Side-chain changes in a minibinder against a bacterial GTP-binding protein

The residue that stands out most at this site is an arginine. It sits in a strand of the target, a positive charge among strands whose site-facing residues are mostly hydrophobic. A binder here has to cover greasy surface and also deal with charge. The target is a GTP-binding protein from Bacteria, and the chain shown may be one domain of it.

Target sequence: MIVAEKQTPAPNTNMRIGEIAIVGPDLKTKKSFINAVCDDVIVETENLIFGRLQINDELVIHLYGVDLSEKELNPSWDLVSRKLLGYIVLFNWSNPNSLADVTSTVDLLAARYDIPLVIAANLKNSQTSVPRELLNAEINLTRQGQFTFCKLSDPKSVKNVLITLINSVLDNLN

The binder is a 66-residue minibinder built from four helices. Changes were made to it two at a time, and each mutant was compared with the best design so far, called the template here.

Starting binder, the first template: MDEEVEKKIAELRQETVKEYGLEKAVEEYKKKNGGEPQQDDLFEILMNKLSKKEKKEFKKDIKKIL

Structure prediction before any mutation:
Amino acid sequence: MIVAEKQTPAPNTNMRIGEIAIVGPDLKTKKSFINAVCDDVIVETENLIFGRLQINDELVIHLYGVDLSEKELNPSWDLVSRKLLGYIVLFNWSNPNSLADVTSTVDLLAARYDIPLVIAANLKNSQTSVPRELLNAEINLTRQGQFTFCKLSDPKSVKNVLITLINSVLDNLN
Amino acid sequence: MDEEVEKKIAELRQETVKEYGLEKAVEEYKKKNGGEPQQDDLFEILMNKLSKKEKKEFKKDIKKIL
Repeated sequence: MIVAEKQTPAPNTNMRIGEIAIVGPDLKTKKSFINAVCDDVIVETENLIFGRLQINDELVIHLYGVDLSEKELNPSWDLVSRKLLGYIVLFNWSNPNSLADVTSTVDLLAARYDIPLVIAANLKNSQTSVPRELLNAEINLTRQGQFTFCKLSDPKSVKNVLITLINSVLDNLN
Repeated sequence: MDEEVEKKIAELRQETVKEYGLEKAVEEYKKKNGGEPQQDDLFEILMNKLSKKEKKEFKKDIKKIL
């Protein structure tokens, strides 16, 4: 008796695992980001939130939600970072102090690692336009990476953050 | 937390290899290159084999999926 066709994916020698770190201090925000682009959060611990997304027959993406405090990066993270396609630095635009923390994190990552970096500001659901203060901060942040906006309640805007990073990775391969 | 996170990430890579049936591809890579696949080698090799036209089609496919 042969069970109805439920096949594992065909072996594909060209399938690759791309790895992206979503960096930020707020656990709920990182989890919401991953849930917006992945069907489920597969792992959730105090130190790691993990989701997986198959892009096509040749690429599956690992999303790691981590909190990389600005004080010091451990050398073991250097080993992880060498395997990353890039970083998404995610913060909530609700407090001018969160901008200072994000800037410090961006400066650290950009100084230590030479890989693509996208800075994503999560706007409140009630905001229909980009705050002027955030536009002014954009000038300083874009020296280190691409700056973009999202609303975690809008999965398409979150997917656009991911697309921005992947396009930057592909552009760097030329 | 950093060593535990690194260990968990390595485990997650192995789970994805198993889930997508990539064990044979990894073994072939090890035989040819004398070691484990490295992320920059695998992704860069894939993208550098593509022409400019193929890279444009790949970007288009990514936008459709997301």

The arginine is target Arg52. All structures and effects described here were computed by a prediction model, and none has been tested in an experiment.

The first mutant carried Arg13→Ile and Phe43→Ile, and the pair was strongly disfavored by the calculation. In the template, Arg13 on helix 1 formed a salt bridge with target Glu19, although it also lay close to the like-charged Lys83. Phe43 on helix 3 packed against target Leu59, Leu85, Val169, Leu170 and Leu173. The mutant's pose was too uncertain to read new contacts from. Isoleucine cannot pair with Glu19 by charge, which may be part of the loss, but the two changes cannot be separated. The starting design remained the template.

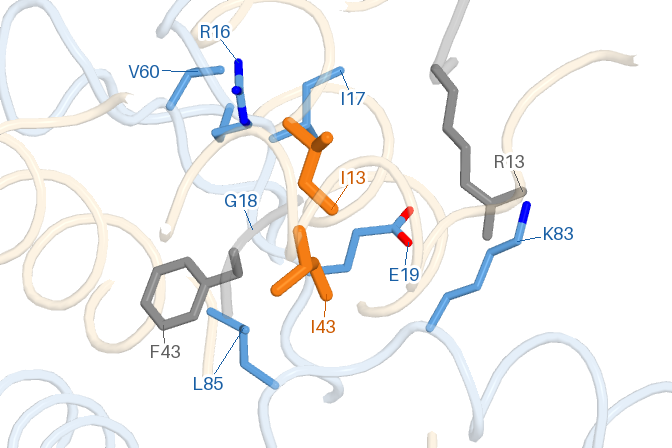
Close-up of Arg13→Ile and Phe43→Ile, the variant laid onto the earlier design's pose, with old side chains gray, new ones orange and target residues, including Glu19, Lys83 and Leu85, blue. The close-ups each come from a single predicted structure, whose polar contacts are dashed; a bond that most other predictions lack is treated as absent in the text.

Thr16→Ser on helix 1 and Glu57→Arg on helix 4 came next, and together they were predicted to improve binding. Thr16 had hydrogen-bonded to target Arg52 and His62 while packing on Ile17 and Arg52. Ser16 kept both hydrogen bonds and the Ile17 contact, giving up only the packing on Arg52. Glu57 had no steady partner, whereas Arg57 formed a salt bridge with target Glu58. An arginine probably suits this acidic spot better than a glutamate, though the gain belongs to the pair. This mutant became the template.

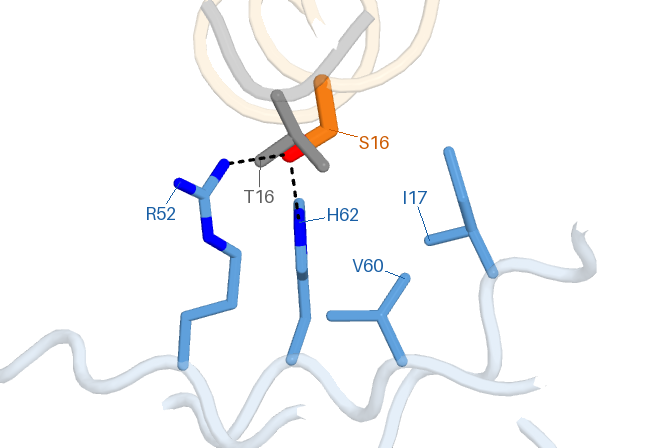
Close-up of Thr16→Ser, with target residues Ile17, Arg52, Val60 and His62.

Glu19→Ala and Leu66→Met were then tried on the new template, and the calculation disfavored them. The binder's own Glu19, on helix 1, had made a salt bridge with target Arg52, and Ala19 had no steady contact. Leu66, at the C-terminal end, had packed on Lys159, Leu162 and Ile163, with its backbone hydrogen-bonded to Lys159. Met66 lost that hydrogen bond and Leu162 but reached Lys156. Losing a negative charge opposite Arg52 is a likely contributor, but the methionine may share the blame. The template stood.

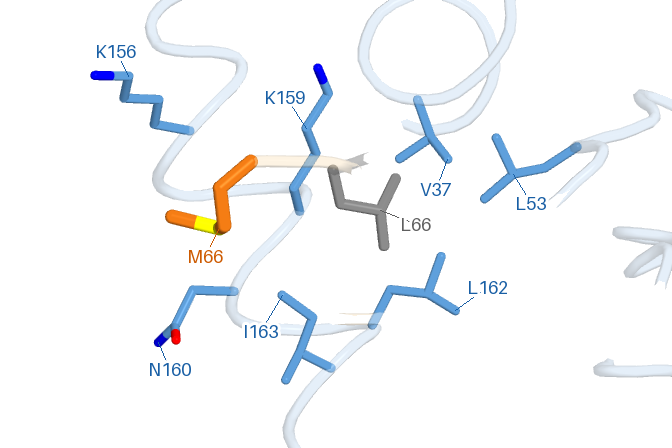
Close-up of Leu66→Met, with target residues including Lys156, Lys159, Leu162 and Ile163.

In another mutant, Gln38→Glu was combined with Leu66→Asp, and predicted binding was essentially unchanged. Gln38, in the loop before helix 3, had made only marginal contact with target Lys83, and Glu38 made none that lasted. Asp66 kept the backbone hydrogen bond to Lys159 but lost the packing on Lys159, Leu162 and Ile163. Nearby, Ile65 began to pack on Lys159. So much lost packing might have been expected to cost something, and the contacts do not explain why it did not. The template was left as it was.

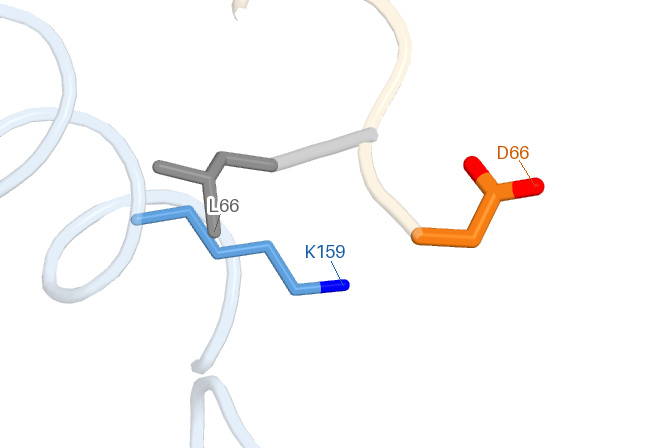
Close-up of Leu66→Asp, the old binder laid onto the new pose, with target residue Lys159.

Ile62→Val on helix 4 and Leu66→Ile were favored by the calculation. Val62 held on to target Ile163 and Ile166 but let go of Ile55. Ile66 lost the backbone hydrogen bond to Lys159 and the contacts with Lys159 and Leu162, kept Ile163 and gained Lys156. Around them, Ile65 moved from Ile55 to Leu53 and Lys159, and Phe58 picked up target Arg16. Both new side chains are still hydrophobic, which fits the isoleucines they face, but the contact list alone does not show why they should be better. The pair was carried forward into the template.

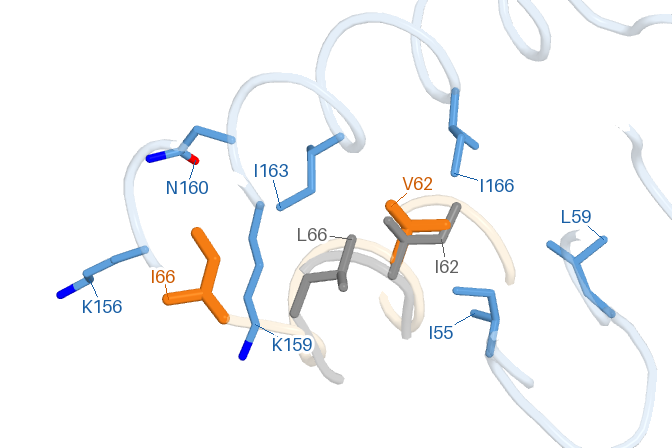
Close-up of Leu66→Ile and Ile62→Val, with target residues including Ile55, Lys156, Ile163 and Ile166.

With Asp2→Ser and Tyr20→Leu, both on helix 1, predicted binding was strongly impaired. Asp2 had packed on target Asn74, and Ser2 made only fleeting contact with Asn74 and Ser76. Tyr20 had rested on Met15 and Val60. Leu20 kept Val60 and exchanged Met15 for Ile17. Leucine is hydrophobic but has neither the ring nor the hydroxyl of tyrosine, which may matter here, although Asp2 changed at the same time. The template did not change.

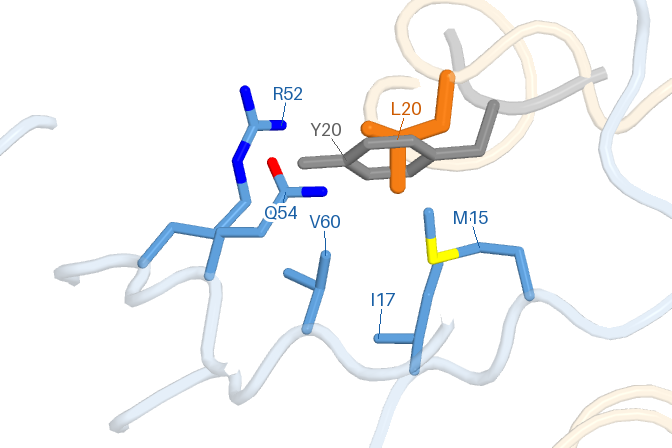
Close-up of Tyr20→Leu, with target residues Met15, Ile17, Arg52, Gln54 and Val60.

Lys24→Glu on helix 2 and Phe43→Ala on helix 3 made a mutant that was predicted to improve binding. Lys24 had no steady contact, and Glu24 only grazed target Thr13. Phe43, which in this template packed on Leu85 alone, gave way to an alanine packed on Lys83. Binder Glu44 now formed a salt bridge with Lys83, Asp40 packed on the same lysine, and Arg13 no longer crowded it. A smaller residue at 43 may leave room for these acidic neighbors to meet Lys83. This mutant became the template.

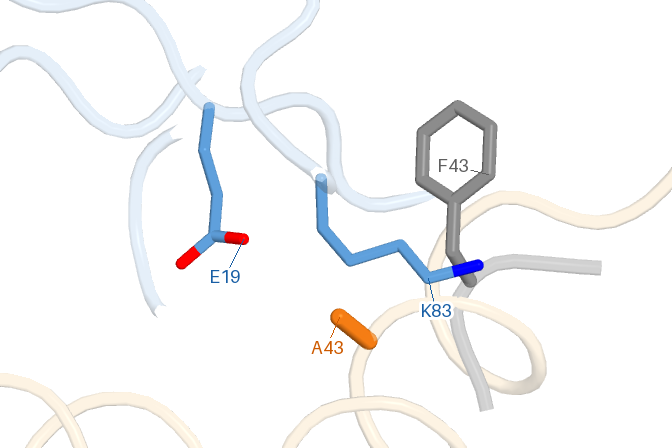
Close-up of Phe43→Ala, the old binder laid onto the new pose, with target residues Glu19 and Lys83.

Tyr20→Glu and Lys55→Glu were strongly disfavored. In the current template Tyr20 packed on Met15, Arg52 and Val60 and hydrogen-bonded to Arg52, while Lys55 on helix 4 packed on Leu173 and Asn174 and hydrogen-bonded to Asn174. No trustworthy pose emerged for the mutant, so its contacts cannot be described. A glutamate could in principle attract Arg52, but it offers Met15 and Val60 no aromatic surface, which may outweigh the charge. The template was kept.

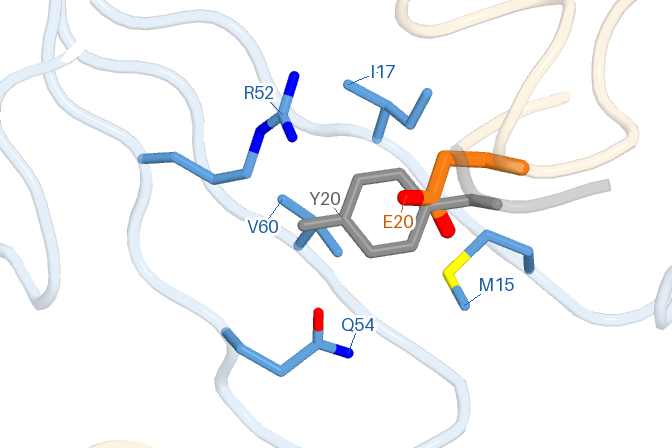
Close-up of Tyr20→Glu, with target residues Met15, Ile17, Arg52, Gln54 and Val60.

For Arg57→Lys with Ile66→Leu, the calculation predicted much weaker binding. Arg57 had bridged target Asp57 and Glu58, and Lys57 kept only Glu58. Leu66 actually touched more of the target than Ile66 had, packing on Leu53, Lys159, Leu162 and Ile163, though it lost Lys156. Farther away, Glu44 lost its salt bridge with Lys83, and Arg13 again lay near that lysine. The loss of charge pairing probably outweighed the extra packing, but neither change was tested alone. The template was unaffected.

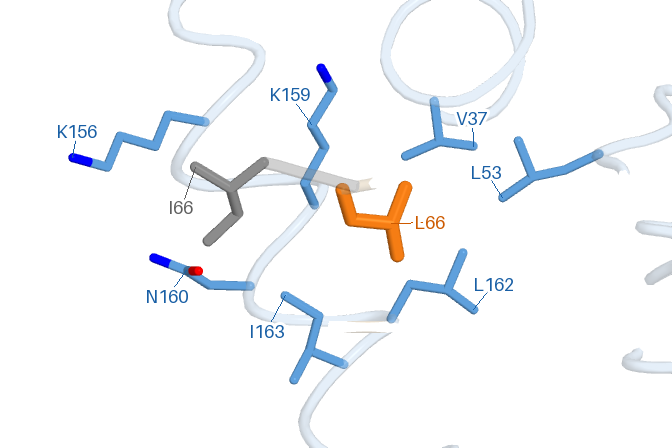
Close-up of Ile66→Leu, with target residues including Leu53, Lys156, Lys159, Leu162 and Ile163.

Lys8→Glu and Tyr20→Arg, again both on helix 1, strongly impaired predicted binding. Lys8 had packed on target Val43 and Leu48, and Glu8 kept only Leu48. Arg20 packed on Ile17 and lost everything Tyr20 had held: Met15, Val60, and both the packing and the hydrogen bond with Arg52. Contacts from Ile9 to Trp77 and from Asn48 to Arg16 disappeared too. Placing a second positive charge near Arg52 is likely to be unfavorable. The template stayed in place.

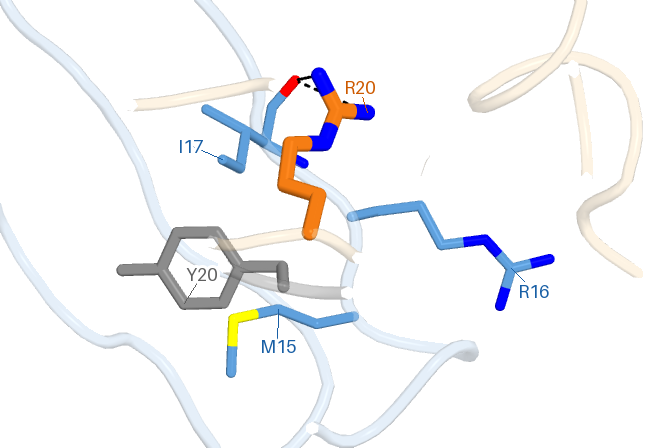
Close-up of Tyr20→Arg, the old binder laid onto the new pose, with target residues Met15, Arg16 and Ile17.

Glu24→Thr was paired with Phe58→Met, and the mutant was strongly disfavored by the calculation. Glu24's slight contact with Thr13 vanished. Phe58, on helix 4, had packed on target Asn56, Glu58 and Leu59. Met58 kept Leu59 and added Leu170 but lost the two polar neighbors. Methionine is hydrophobic but not aromatic, which may count here, yet the contacts do not account for so large a drop. The template carried on unchanged.

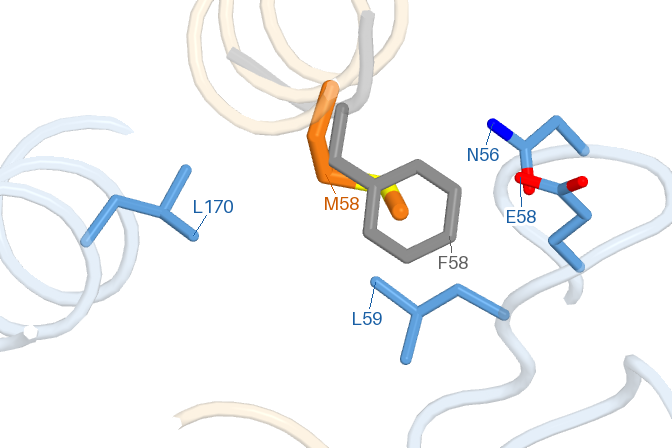
Close-up of Phe58→Met, with target residues Asn56, Glu58, Leu59 and Leu170.

Two hydrophobic residues of helix 1 were shortened together, Val5→Ala and Leu12→Ala, and predicted binding fell sharply. Val5 had packed on target Asn47, and Ala5 managed only a weak touch on Leu48. Ala12 still met Phe50, as Leu12 had. Lys8 lost Leu48, and Ile9 lost Trp77. Alanine's smaller side chain can cover less greasy surface, a plausible reason that applies to both positions. The template was retained.

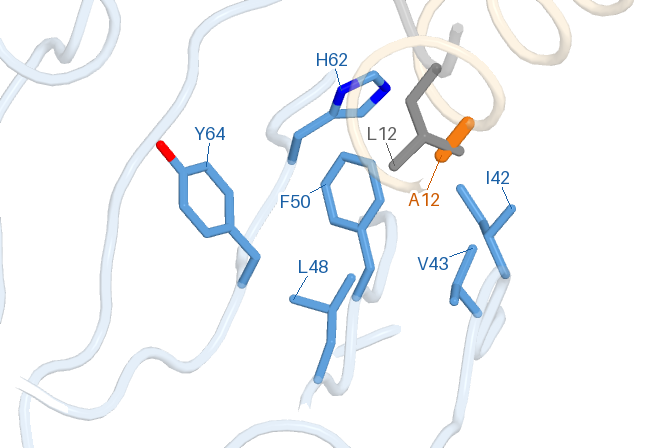
Close-up of Leu12→Ala, with target residues including Val43, Leu48, Phe50 and Tyr64.

Glu3→Ala and Arg13→Ser were likewise strongly disfavored. Glu3 had only brushed target Ser76, and Ala3 had no steady contact. Arg13 had packed on target Glu19 and paired with it, whereas Ser13 hydrogen-bonded to Lys83 instead. The binder's Glu19 gained a salt bridge with Arg52, but Ser16 lost its hydrogen bond to His62, and Glu44 its salt bridge with Lys83. Leaving target Glu19 without its positive partner probably hurt. The template held.

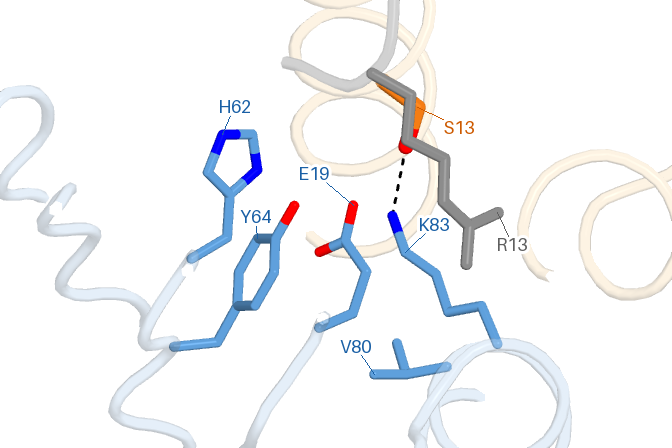
Close-up of Arg13→Ser, with target residues Glu19, His62, Tyr64, Val80 and Lys83.

Glu19→Asp and Lys63→Leu were predicted to impair binding severely. The binder's Glu19 had been only marginally in touch with target Arg52, while Asp19 formed a salt bridge with it. On helix 4, Lys63 and its leucine replacement both made slight contact with Ile163 and Asn167. On paper the interface gained a contact, so nothing in the contacts explains the result. The template remained the same.

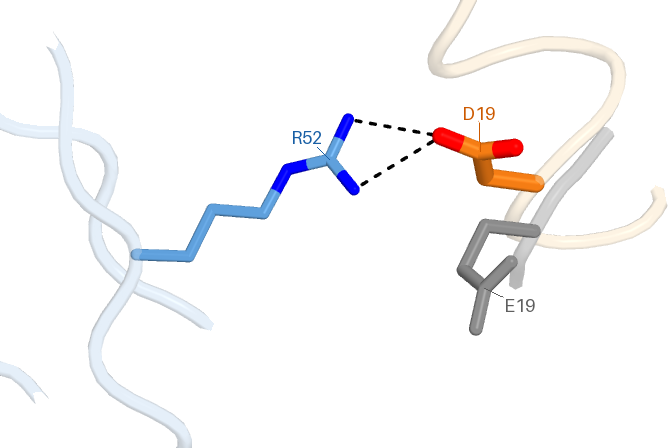
Close-up of Glu19→Asp, with target residue Arg52.

Glu4→Asp and Leu46→Lys were disfavored, though less severely. Residue 4 had no steady contact in either form. Leu46, on helix 3, had packed on target Ile17 and shared a backbone-to-backbone hydrogen bond with it. Lys46 lost both and packed on Arg16. Asn48 also lost its hydrogen bond to Arg16. A lysine beside an arginine sets like charges together, a likely drawback. The template was not replaced.

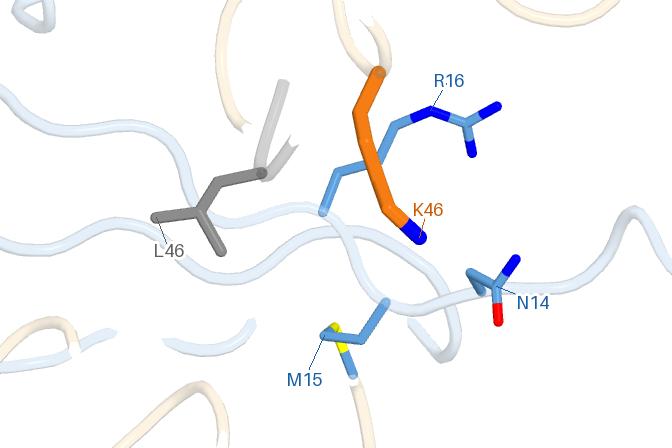
Close-up of Leu46→Lys, the old binder laid onto the new pose, with target residues Asn14, Met15 and Arg16.

Lys49→Glu and Leu50→Asn, in the loop between helices 3 and 4, strongly impaired predicted binding. The backbone of Lys49 had hydrogen-bonded to target Arg16, and Leu50 had packed on it. Neither replacement kept a steady contact, and Met47 and Asn48 also lost Arg16. A negative charge at 49 might have been expected to suit an arginine, but in this model it made no contact, so the loss of the loop's grip is the likelier reason. The template stood as before.

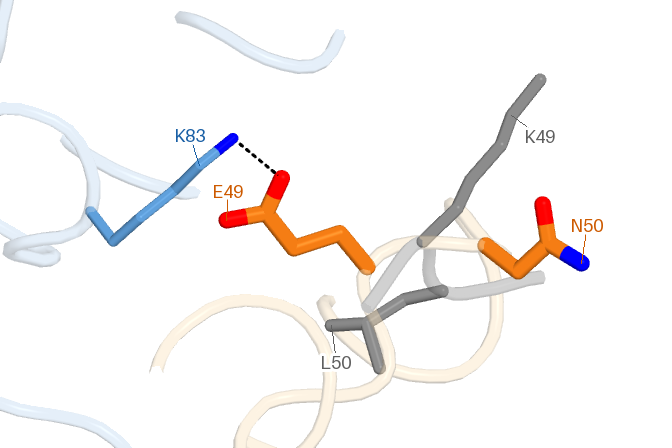
Close-up of Leu50→Asn and Lys49→Glu, the old binder laid onto the new pose, with target residue Lys83.

The best design overall was therefore the template that carried Thr16→Ser, Lys24→Glu, Phe43→Ala, Glu57→Arg, Ile62→Val and Leu66→Ile. It was strongly favored over the starting binder, with a confidently predicted interface.

Best design: MDEEVEKKIAELRQESVKEYGLEEAVEEYKKKNGGEPQQDDLAEILMNKLSKKEKKRFKKDVKKII

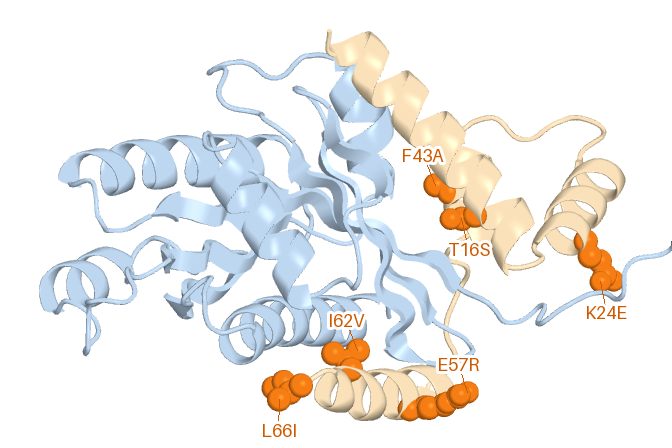
The whole final complex, with the target pale blue, the binder pale orange and the side chains that differ from the start shown as orange spheres.

Because changes came in pairs, these lessons are what the predictions favor, not proof about single residues. The clearest concerns position 20, which wants a tyrosine to cover Met15 and Val60 and hydrogen-bond to Arg52. Leucine, glutamate and arginine all fared much worse there, each alongside a different second change. Position 13 wants an arginine to pair with target Glu19, since isoleucine and serine both did badly. Position 57 favors arginine, facing Asp57 and Glu58, over glutamate and apparently over lysine. At 19, the original glutamate outlasted alanine and aspartate, for reasons the contacts only partly show.

Hydrophobic side chains seem to belong at 5 and 12, at 46 against Ile17, at 50 against Arg16 and at 62 against Ile163 and Ile166, with an aromatic one at 58. Position 43 appears to accept a small alanine, with acidic residues at 40 and 44 facing Lys83. Position 66 is less settled: isoleucine was in the best design and methionine and leucine were in weaker ones, but aspartate was neutral. What to avoid is more positive charge near Arg16 or Arg52, trimming the greasy residues of helix 1, and disturbing the loop at 49 and 50 that holds Arg16.